Q: The target is [ribosomal protein bS18]-alanine N-acetyltransferase from Alcanivoracaceae: MAEITDHVRLRTMTSADLERVLAVEQACQLTPWSMANFRSCLSSGYRCKVATHEGEITGFMVLSAVLDEAHLLNIAVAPAWQRRGIARWMLEQAIARAVDEDMSVMYLEVRAGNRGARKLYKQLGFEICGRRPGYYRAEEGHEDAVLMTLML

The starting binder is a nanobody: QVQLVESGGALVQPGGSLRLSCAASGFSVSDYSMRWYRQAPGKEREWVAYIFFLTGKTSYEDSVKGRFTISRDDARNTVYLQMNSLKPEDTAVYYCAKSNGGGAGEDFLSWGQGTQVTVSS

Structure prediction before any mutation:
């Protein structure tokens, strides 16, 4: 049985993608990144990828790789494409590449209340290693980040 | 609320040493990777040193390896840059930076105001 991810491709994000990427971000995040944030990631040499299905951007991720440490900065899947395994698939691609490159660790922050994302990361082998109080803005006040690591 | 305050910049002779400090408030320096950058007049800001929050592993730009050491004191919530064997090309404003994650609406690095280091005879 073919999975939808058999037909999804991962490619490098370009500046031409940014309006569509920003639309995905704005649809997914309580406090979305700005266009300036995405431009900064491209110009800084971060690993910026889009997941595509028949030319349509279904999701994206941004990862900072420094020496042998990888920091997942952002990941989102367009609402119409959610719950089809695309986020898991993108992360599996990033983890496989990090393992191939002999990286030591991948780490991320996630909103304490984002139980779906935390469950996904746990299933991929990430473990909680800390908390960053008030890290995220919320509609009223702030929300803690849970810090998670995957030792490679 | 996040603040980074650099200090210790001075005028020194070539071959001299300085220790820069970066006093942090609003977060714990043990929870975030910390960096030093520098910006010489008319040049872009460039990375100098890095300390990884999780393991304490450090790394340096090639031109400062063996001369500069980044460290942190968790009890004082302070990051240091020990600079030895200073050269005129080390003249710059030195900035401490906190490596933020992808929190929405936040820059990927938080910066201090900088401290001036001048190396001249």
């Amino acid at each position: 049985m073919a999975e939808i991810t058999d037909h999804v491709r991962l490619r490098t994000m370009t500046s031409a993608d940014l309006e569509r990427v920003l639309a995905v971000e704005q649809a997914c995040q309580l406090t979305p990144w700005s266009m300036a944030n995405f431009r900064s990631c491209l110009s800084s040499g971060y690993r910026c990828k889009v997941a595509t299905h028949e030319g349509e951007i279904t999701g994206f991720m941004v990862l900072s790789a420094v020496l042998d440490e990888a920091h997942l900065l952002n990941i989102a899947v367009a609402p119409a494409w959610q719950r089809r395994g695309i986020a898991r698939w993108m992360l599996e691609q990033a983890i496989a590449r990090a393992v191939d490159e002999d990286m030591s660790v991948m780490y991320l922050e996630v909103r304490a209340g984002n139980r779906g994302a935390r469950k996904l990361y746990k299933q991929l082998g990430f473990e909680i290693c800390g908390r960053r109080p008030g890290y995220y803005r919320a509609e009223e006040g702030h929300e803690d980040a849970v810090l998670m690591t995957l030792m490679l | 609320q996040v603040q980074l305050v650099e200090s210790g910049g001075a005028l020194v002779q070539p071959g001299g040493s300085l220790r820069l400090s970066c006093a942090a408030s609003g977060f714990s320096v043990s929870d975030y990777s910390m960096r030093w950058y520098r910006q010489a007049p008319g040049k872009e800001r460039e990375w100098v040193a890095y300390i990884f929050f999780l393991t304490g592993k450090t790394s340096y730009e090639d031109s400062v390896k063996g001369r500069f050491t980044i460290s942190r004191d968790d009890a004082r919530n302070t990051v240091y840059l020990q600079m030895n064997s200073l050269k005129p090309e080390d003249t710059a404003v030195y900035y401490c930076a906190k490596s933020n994650g992808g929190g929405a609406g936040e820059d990927f690095l938080s910066w201090g105001q900088g401290t001036q280091v001048t190396v001249s005879s």

How does it sit?

A: In sequential numbering, CDR2 residues Tyr50, Phe52 and Phe53 cover target Val66, Leu67, Glu69, Val105, Tyr107 and Leu147. The glycine-rich CDR3 backbone hydrogen-bonds to target Trp33 and Tyr135, while binder Phe108 rests against target Trp33, Asn37, Ser40, Cys41 and Tyr46. All structures and outcomes here are computed, not measured.

Q: What about p.Ser33Asn with p.Ser99Asp? Binder Ser33 grazes target Tyr107, and binder Ser99 has no steady partner.

A: The pair is expected to enhance affinity and gives the parent sequence for further edits. Binder Asn33 hydrogen-bonds to target Tyr107, plausibly through its longer reach, while binder Asp99 makes no lasting contact. Binder Leu54 now meets target Cys129, and a backbone bond to target Tyr135 passes from binder Gly101 to Asn100.

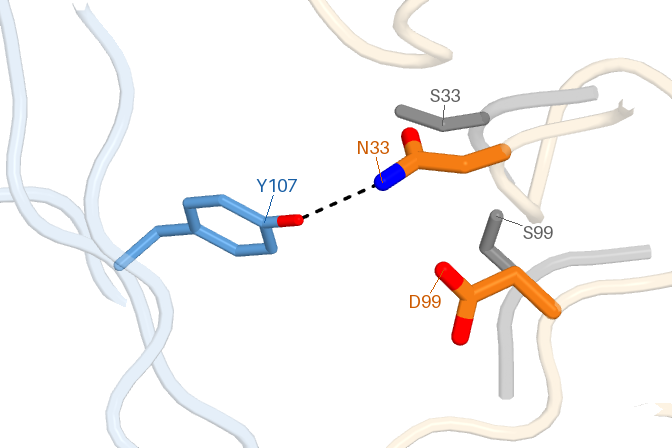
Edits p.Ser33Asn and p.Ser99Asp with target Tyr107, showing old side chains gray, new ones orange and target residues blue. Throughout, dashed lines are the polar contacts of just the one model drawn; some don't hold up in repeat predictions, and the text doesn't count them.

Q: And p.Phe53Glu, p.Leu54Met and p.Lys57Tyr? The phenylalanine touches target Tyr107 and Leu147, the leucine meets target Cys129, and the lysine pairs with target Asp68.

A: The modelled interface deteriorates sharply. No reliable placement emerges, perhaps because a charge enters a hydrophobic patch while a salt bridge disappears.

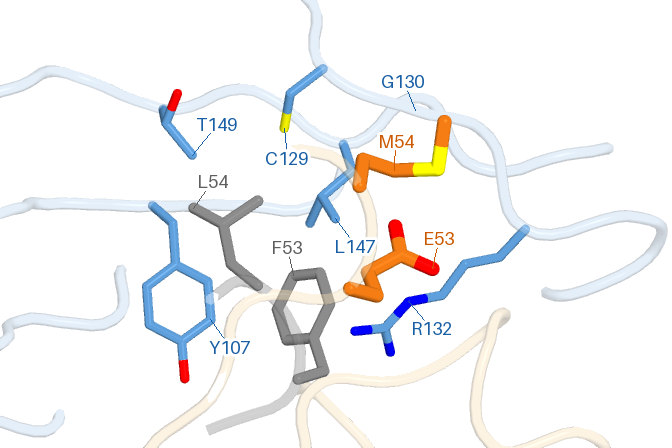
Edits p.Phe53Glu and p.Leu54Met with target Tyr107, Cys129 and Leu147.

Q: How do p.Leu54Val and p.Ser59Phe fare, where the old residues touch target Cys129 and Leu67, respectively?

A: They are expected to hurt badly. The binder's position is uncertain, so contacts cannot explain why.

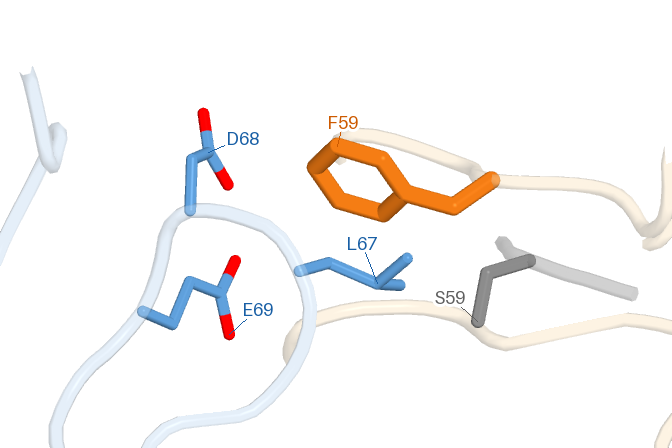
Edit p.Ser59Phe with target Leu67, Asp68 and Glu69.

Q: What of p.Phe52Arg, p.Phe53Val and p.Phe108Gln? The first two rings lie around target Tyr107, the third against target Trp33 and its neighbors.

A: This variant is far inferior by the score. It finds no convincing orientation, probably reflecting lost aromatic packing on both patches.

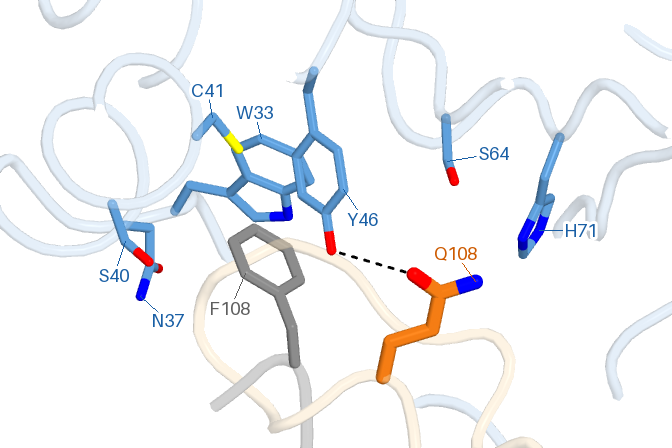
Edit p.Phe108Gln with target Trp33, Asn37, Ser40 and Cys41.

Q: Consider p.Tyr50Ile, p.Phe52His and p.Asn100Ile. The old rings contact target Val66, Glu69, Val105 and Tyr107, and the asparagine's backbone bonds to target Tyr135.

A: Together they are computed to be strongly unfavorable. Without a dependable structure, poorer hydrophobic coverage is only a guess.

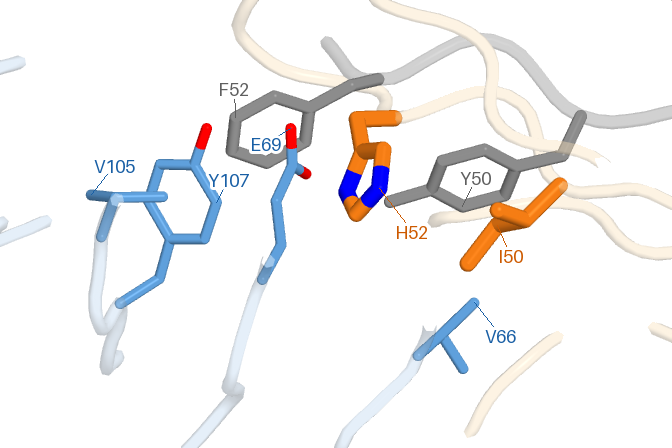
Edits p.Phe52His and p.Tyr50Ile with target Val66, Glu69 and Tyr107.

Q: What about p.Phe52Leu, p.Lys57Asn and p.Asp107Asn? The ring touches target Glu69, Val105 and Tyr107, the lysine pairs with target Asp68, and the aspartate brushes target Asn37.

A: The modelled interface improves, and all three join the parent sequence. Binder Leu52 lies against target Val66, Leu67 and Glu69, while binder Leu54 leaves target Cys129 and takes over the ring's former contacts. The smaller side chain may let both leucines fit. Binder Asn57 hydrogen-bonds to target Asp68, and binder Asn107 has no stable contact.

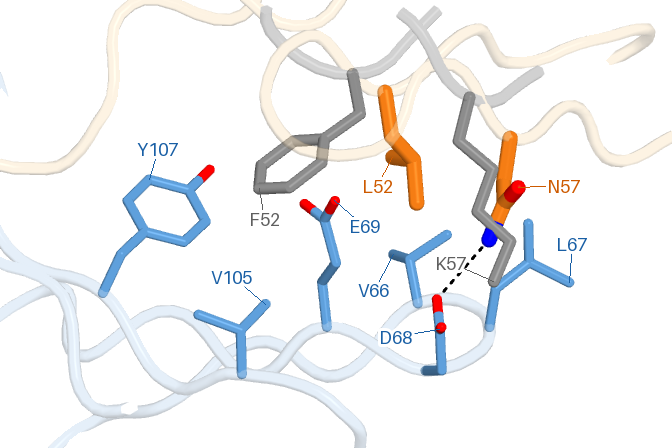
Edits p.Phe52Leu and p.Lys57Asn with target Val66, Leu67, Asp68 and Glu69.

Q: And p.Asn33Val, p.Ser59Ile and p.Gly102Val? In order, the old residues bond to target Tyr107, touch target Leu67 and bond through the backbone to target Trp33.

A: They are expected to reduce affinity greatly. Binder Ile59 keeps its contact, and binder Val102 adds packing against target Trp33 and Leu73. However, binder Val33 cannot make the side-chain hydrogen bond, which may contribute to the loss.

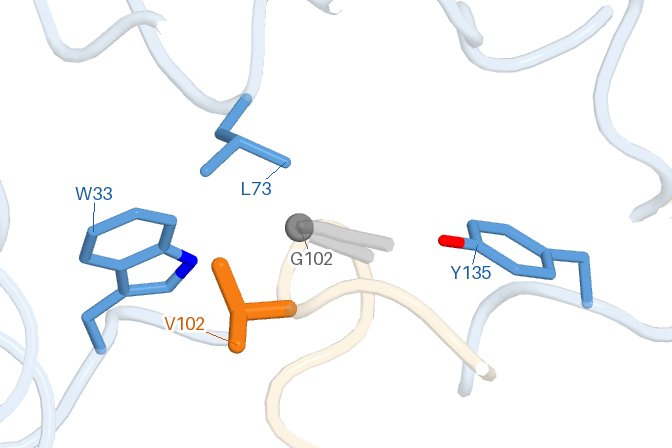
Edit p.Gly102Val with target Trp33, Leu73 and Tyr135.

Q: How about p.Thr55Gly with p.Gly102Leu? The threonine hydrogen-bonds to target Glu69, the glycine to target Trp33.

A: By the score, this is much inferior. The binder shifts, its Leu102 reaching target Trp33, Leu73 and Asn74 while its Gly55 scarcely meets target Glu69. The added packing apparently cannot offset the displacement and lost hydrogen bonds.

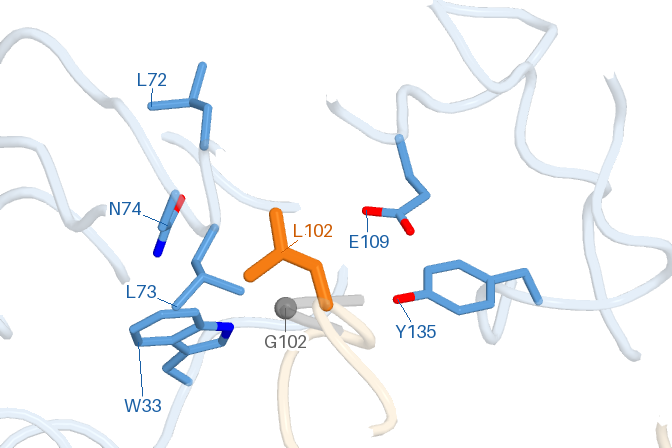
Edit p.Gly102Leu with target Trp33, Leu73 and Asn74.

Q: Take p.Leu52Tyr, p.Gly101Ile and p.Glu106His. The leucine contacts target Val66, Leu67 and Glu69, the glycine skims target His71, Leu73, Glu109 and Tyr135, and the glutamate's backbone bonds to target Asn37.

A: The combination is expected to hurt severely. No clear binding mode appears, possibly because the added bulk crowds the interface.

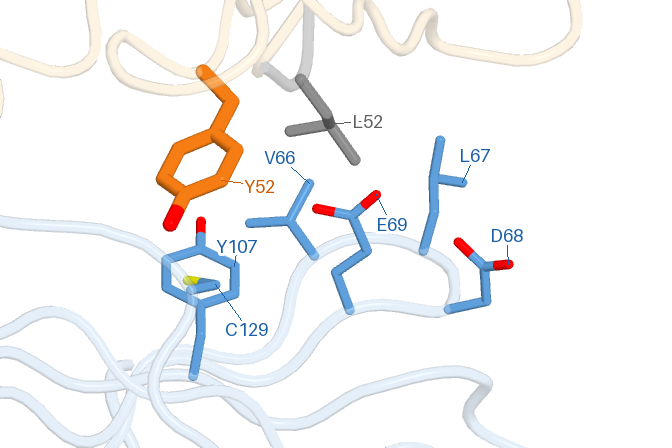
Edit p.Leu52Tyr with target Val66, Leu67 and Glu69.

Q: What does p.Asn100Tyr do alone, given the asparagine's backbone bond to target Tyr135?

A: The modelled interface deteriorates markedly. That bond disappears, and the ring only brushes target His71 and Leu73. The binder moves, gaining hydrogen bonds to target Tyr46 but losing others to target Asp68 and Glu69, which suggests the ring does not fit the original arrangement.

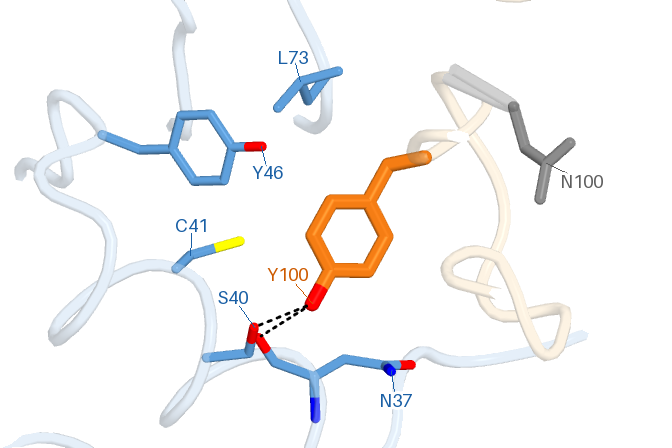
Edit p.Asn100Tyr with target Asn37, Tyr46 and Leu73.

Q: And p.Phe53Ile, p.Gly102Glu and p.Ala104Thr? The old residues respectively touch target Tyr107, bond to target Trp33 and graze target Tyr135.

A: They are computed to be highly unfavorable. The placement is unreliable, though crowding around CDR3 is a plausible cause.

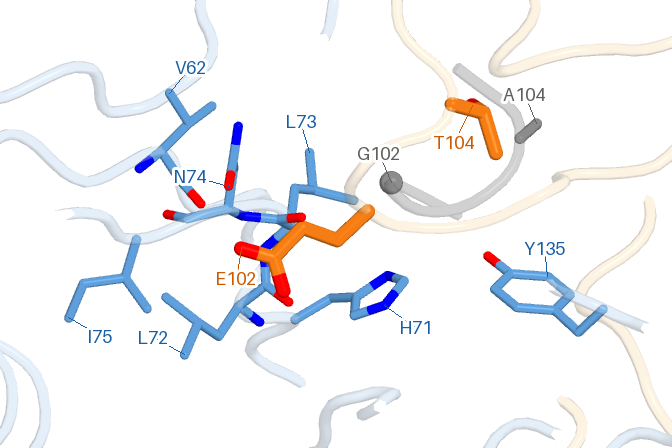
Edits p.Gly102Glu and p.Ala104Thr, overlaid on the parent pose, with target His71, Leu73 and Tyr135.

Q: What about p.Leu52Phe with p.Glu106Asp? The leucine sits on target Val66, Leu67 and Glu69, and the glutamate's backbone bonds to target Asn37.

A: This pair is expected to reduce affinity substantially. Binder Asp106 keeps the backbone bond, but binder Phe52 reclaims target Glu69, Val105 and Tyr107 from binder Leu54. Disrupting the paired leucines is the likelier cause, even though binder Tyr50 regains a hydrogen bond to target Glu69.

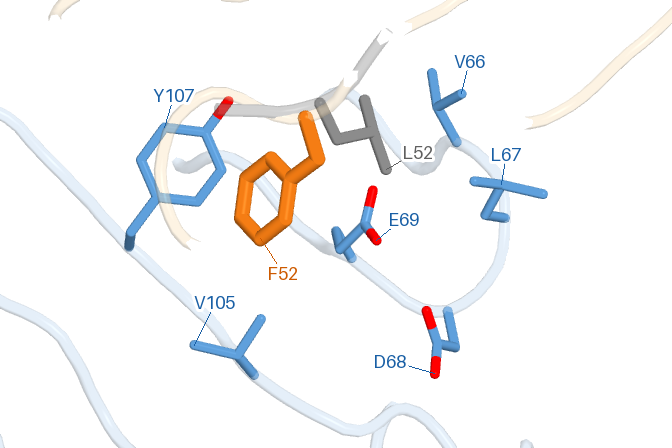
Edit p.Leu52Phe with target Glu69, Val105 and Tyr107.

Q: How do p.Arg35Ile, p.Thr55Asn and p.Asn100Leu fare? The arginine skims target Tyr46, and the other two bond to target Glu69 and Tyr135.

A: The variant is far inferior by the score. It has no trustworthy pose, so disrupted hydrogen bonding remains conjecture.

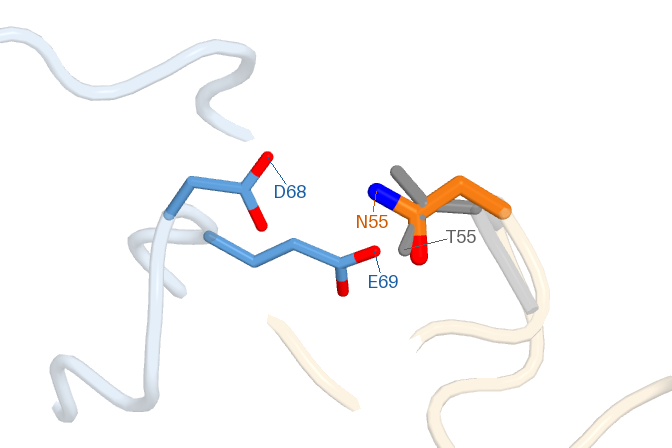
Edit p.Thr55Asn, overlaid on the parent pose, with target Asp68 and Glu69.

Q: And p.Asn57Lys, where the asparagine hydrogen-bonds to target Asp68?

A: It is expected to help and enters the parent sequence. The lysine lies against target Asp68 and forms a salt bridge, so charge pairing probably explains the gain. Binder Gly102 adds a backbone bond to target Tyr135, though binder Thr55 loses some contact with target Glu69.

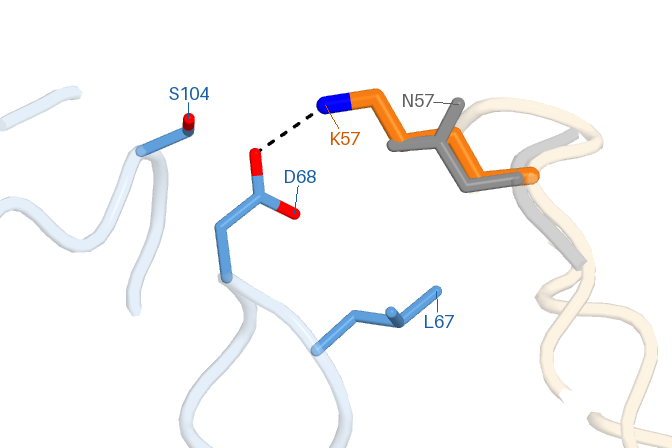
Edit p.Asn57Lys with target Leu67, Asp68 and Ser104.

Q: What of p.Lys57Ala with p.Gly102Phe? The lysine makes that salt bridge, and the glycine bonds to target Trp33 and Tyr135.

A: The modelled interface deteriorates steeply, leaving no credible pose. Alanine cannot pair with the charge, and the ring may crowd the loop.

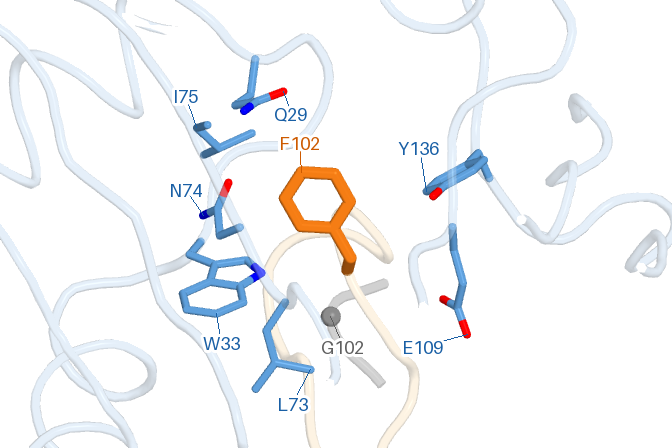
Edit p.Gly102Phe with target Trp33, Leu73 and Asn74.

Q: Which design is best overall?

A: The one carrying p.Ser33Asn, p.Phe52Leu, p.Ser99Asp and p.Asp107Asn: QVQLVESGGALVQPGGSLRLSCAASGFSVSDYNMRWYRQAPGKEREWVAYILFLTGKTSYEDSVKGRFTISRDDARNTVYLQMNSLKPEDTAVYYCAKDNGGGAGENFLSWGQGTQVTVSS

It is far superior to the start by the score, with moderate confidence in its predicted interface.

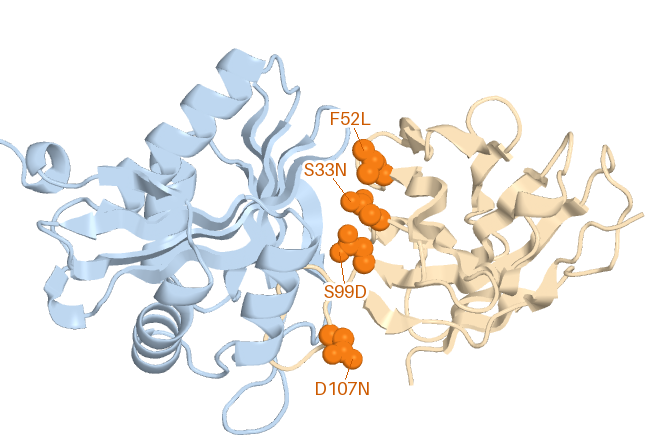
The final complex, with the target pale blue, the binder pale orange and side chains differing from the start as orange spheres.

Q: What does this target want from a binder?

A: The predictions favor hydrophobic binder residues Tyr50, Leu52, Phe53 and Leu54 across the target surface around Val66, Val105 and Tyr107, plus aromatic binder Phe108 beside target Trp33. They also favor polar partners: binder Asn33 for target Tyr107, binder Thr55 for target Glu69, and positively charged binder Lys57 for target Asp68. In CDR3, they favor compact Asn100, Gly102 and Gly103, whose backbones together engage target Tyr135 and Trp33.

They argue against bulk at binder positions 100 to 102, charges in the hydrophobic patch and lost hydrogen bonds. Only the preferences for lysine over asparagine at binder position 57 and asparagine over tyrosine at 100 rest on single edits. The others are inferred from contacts and combined edits.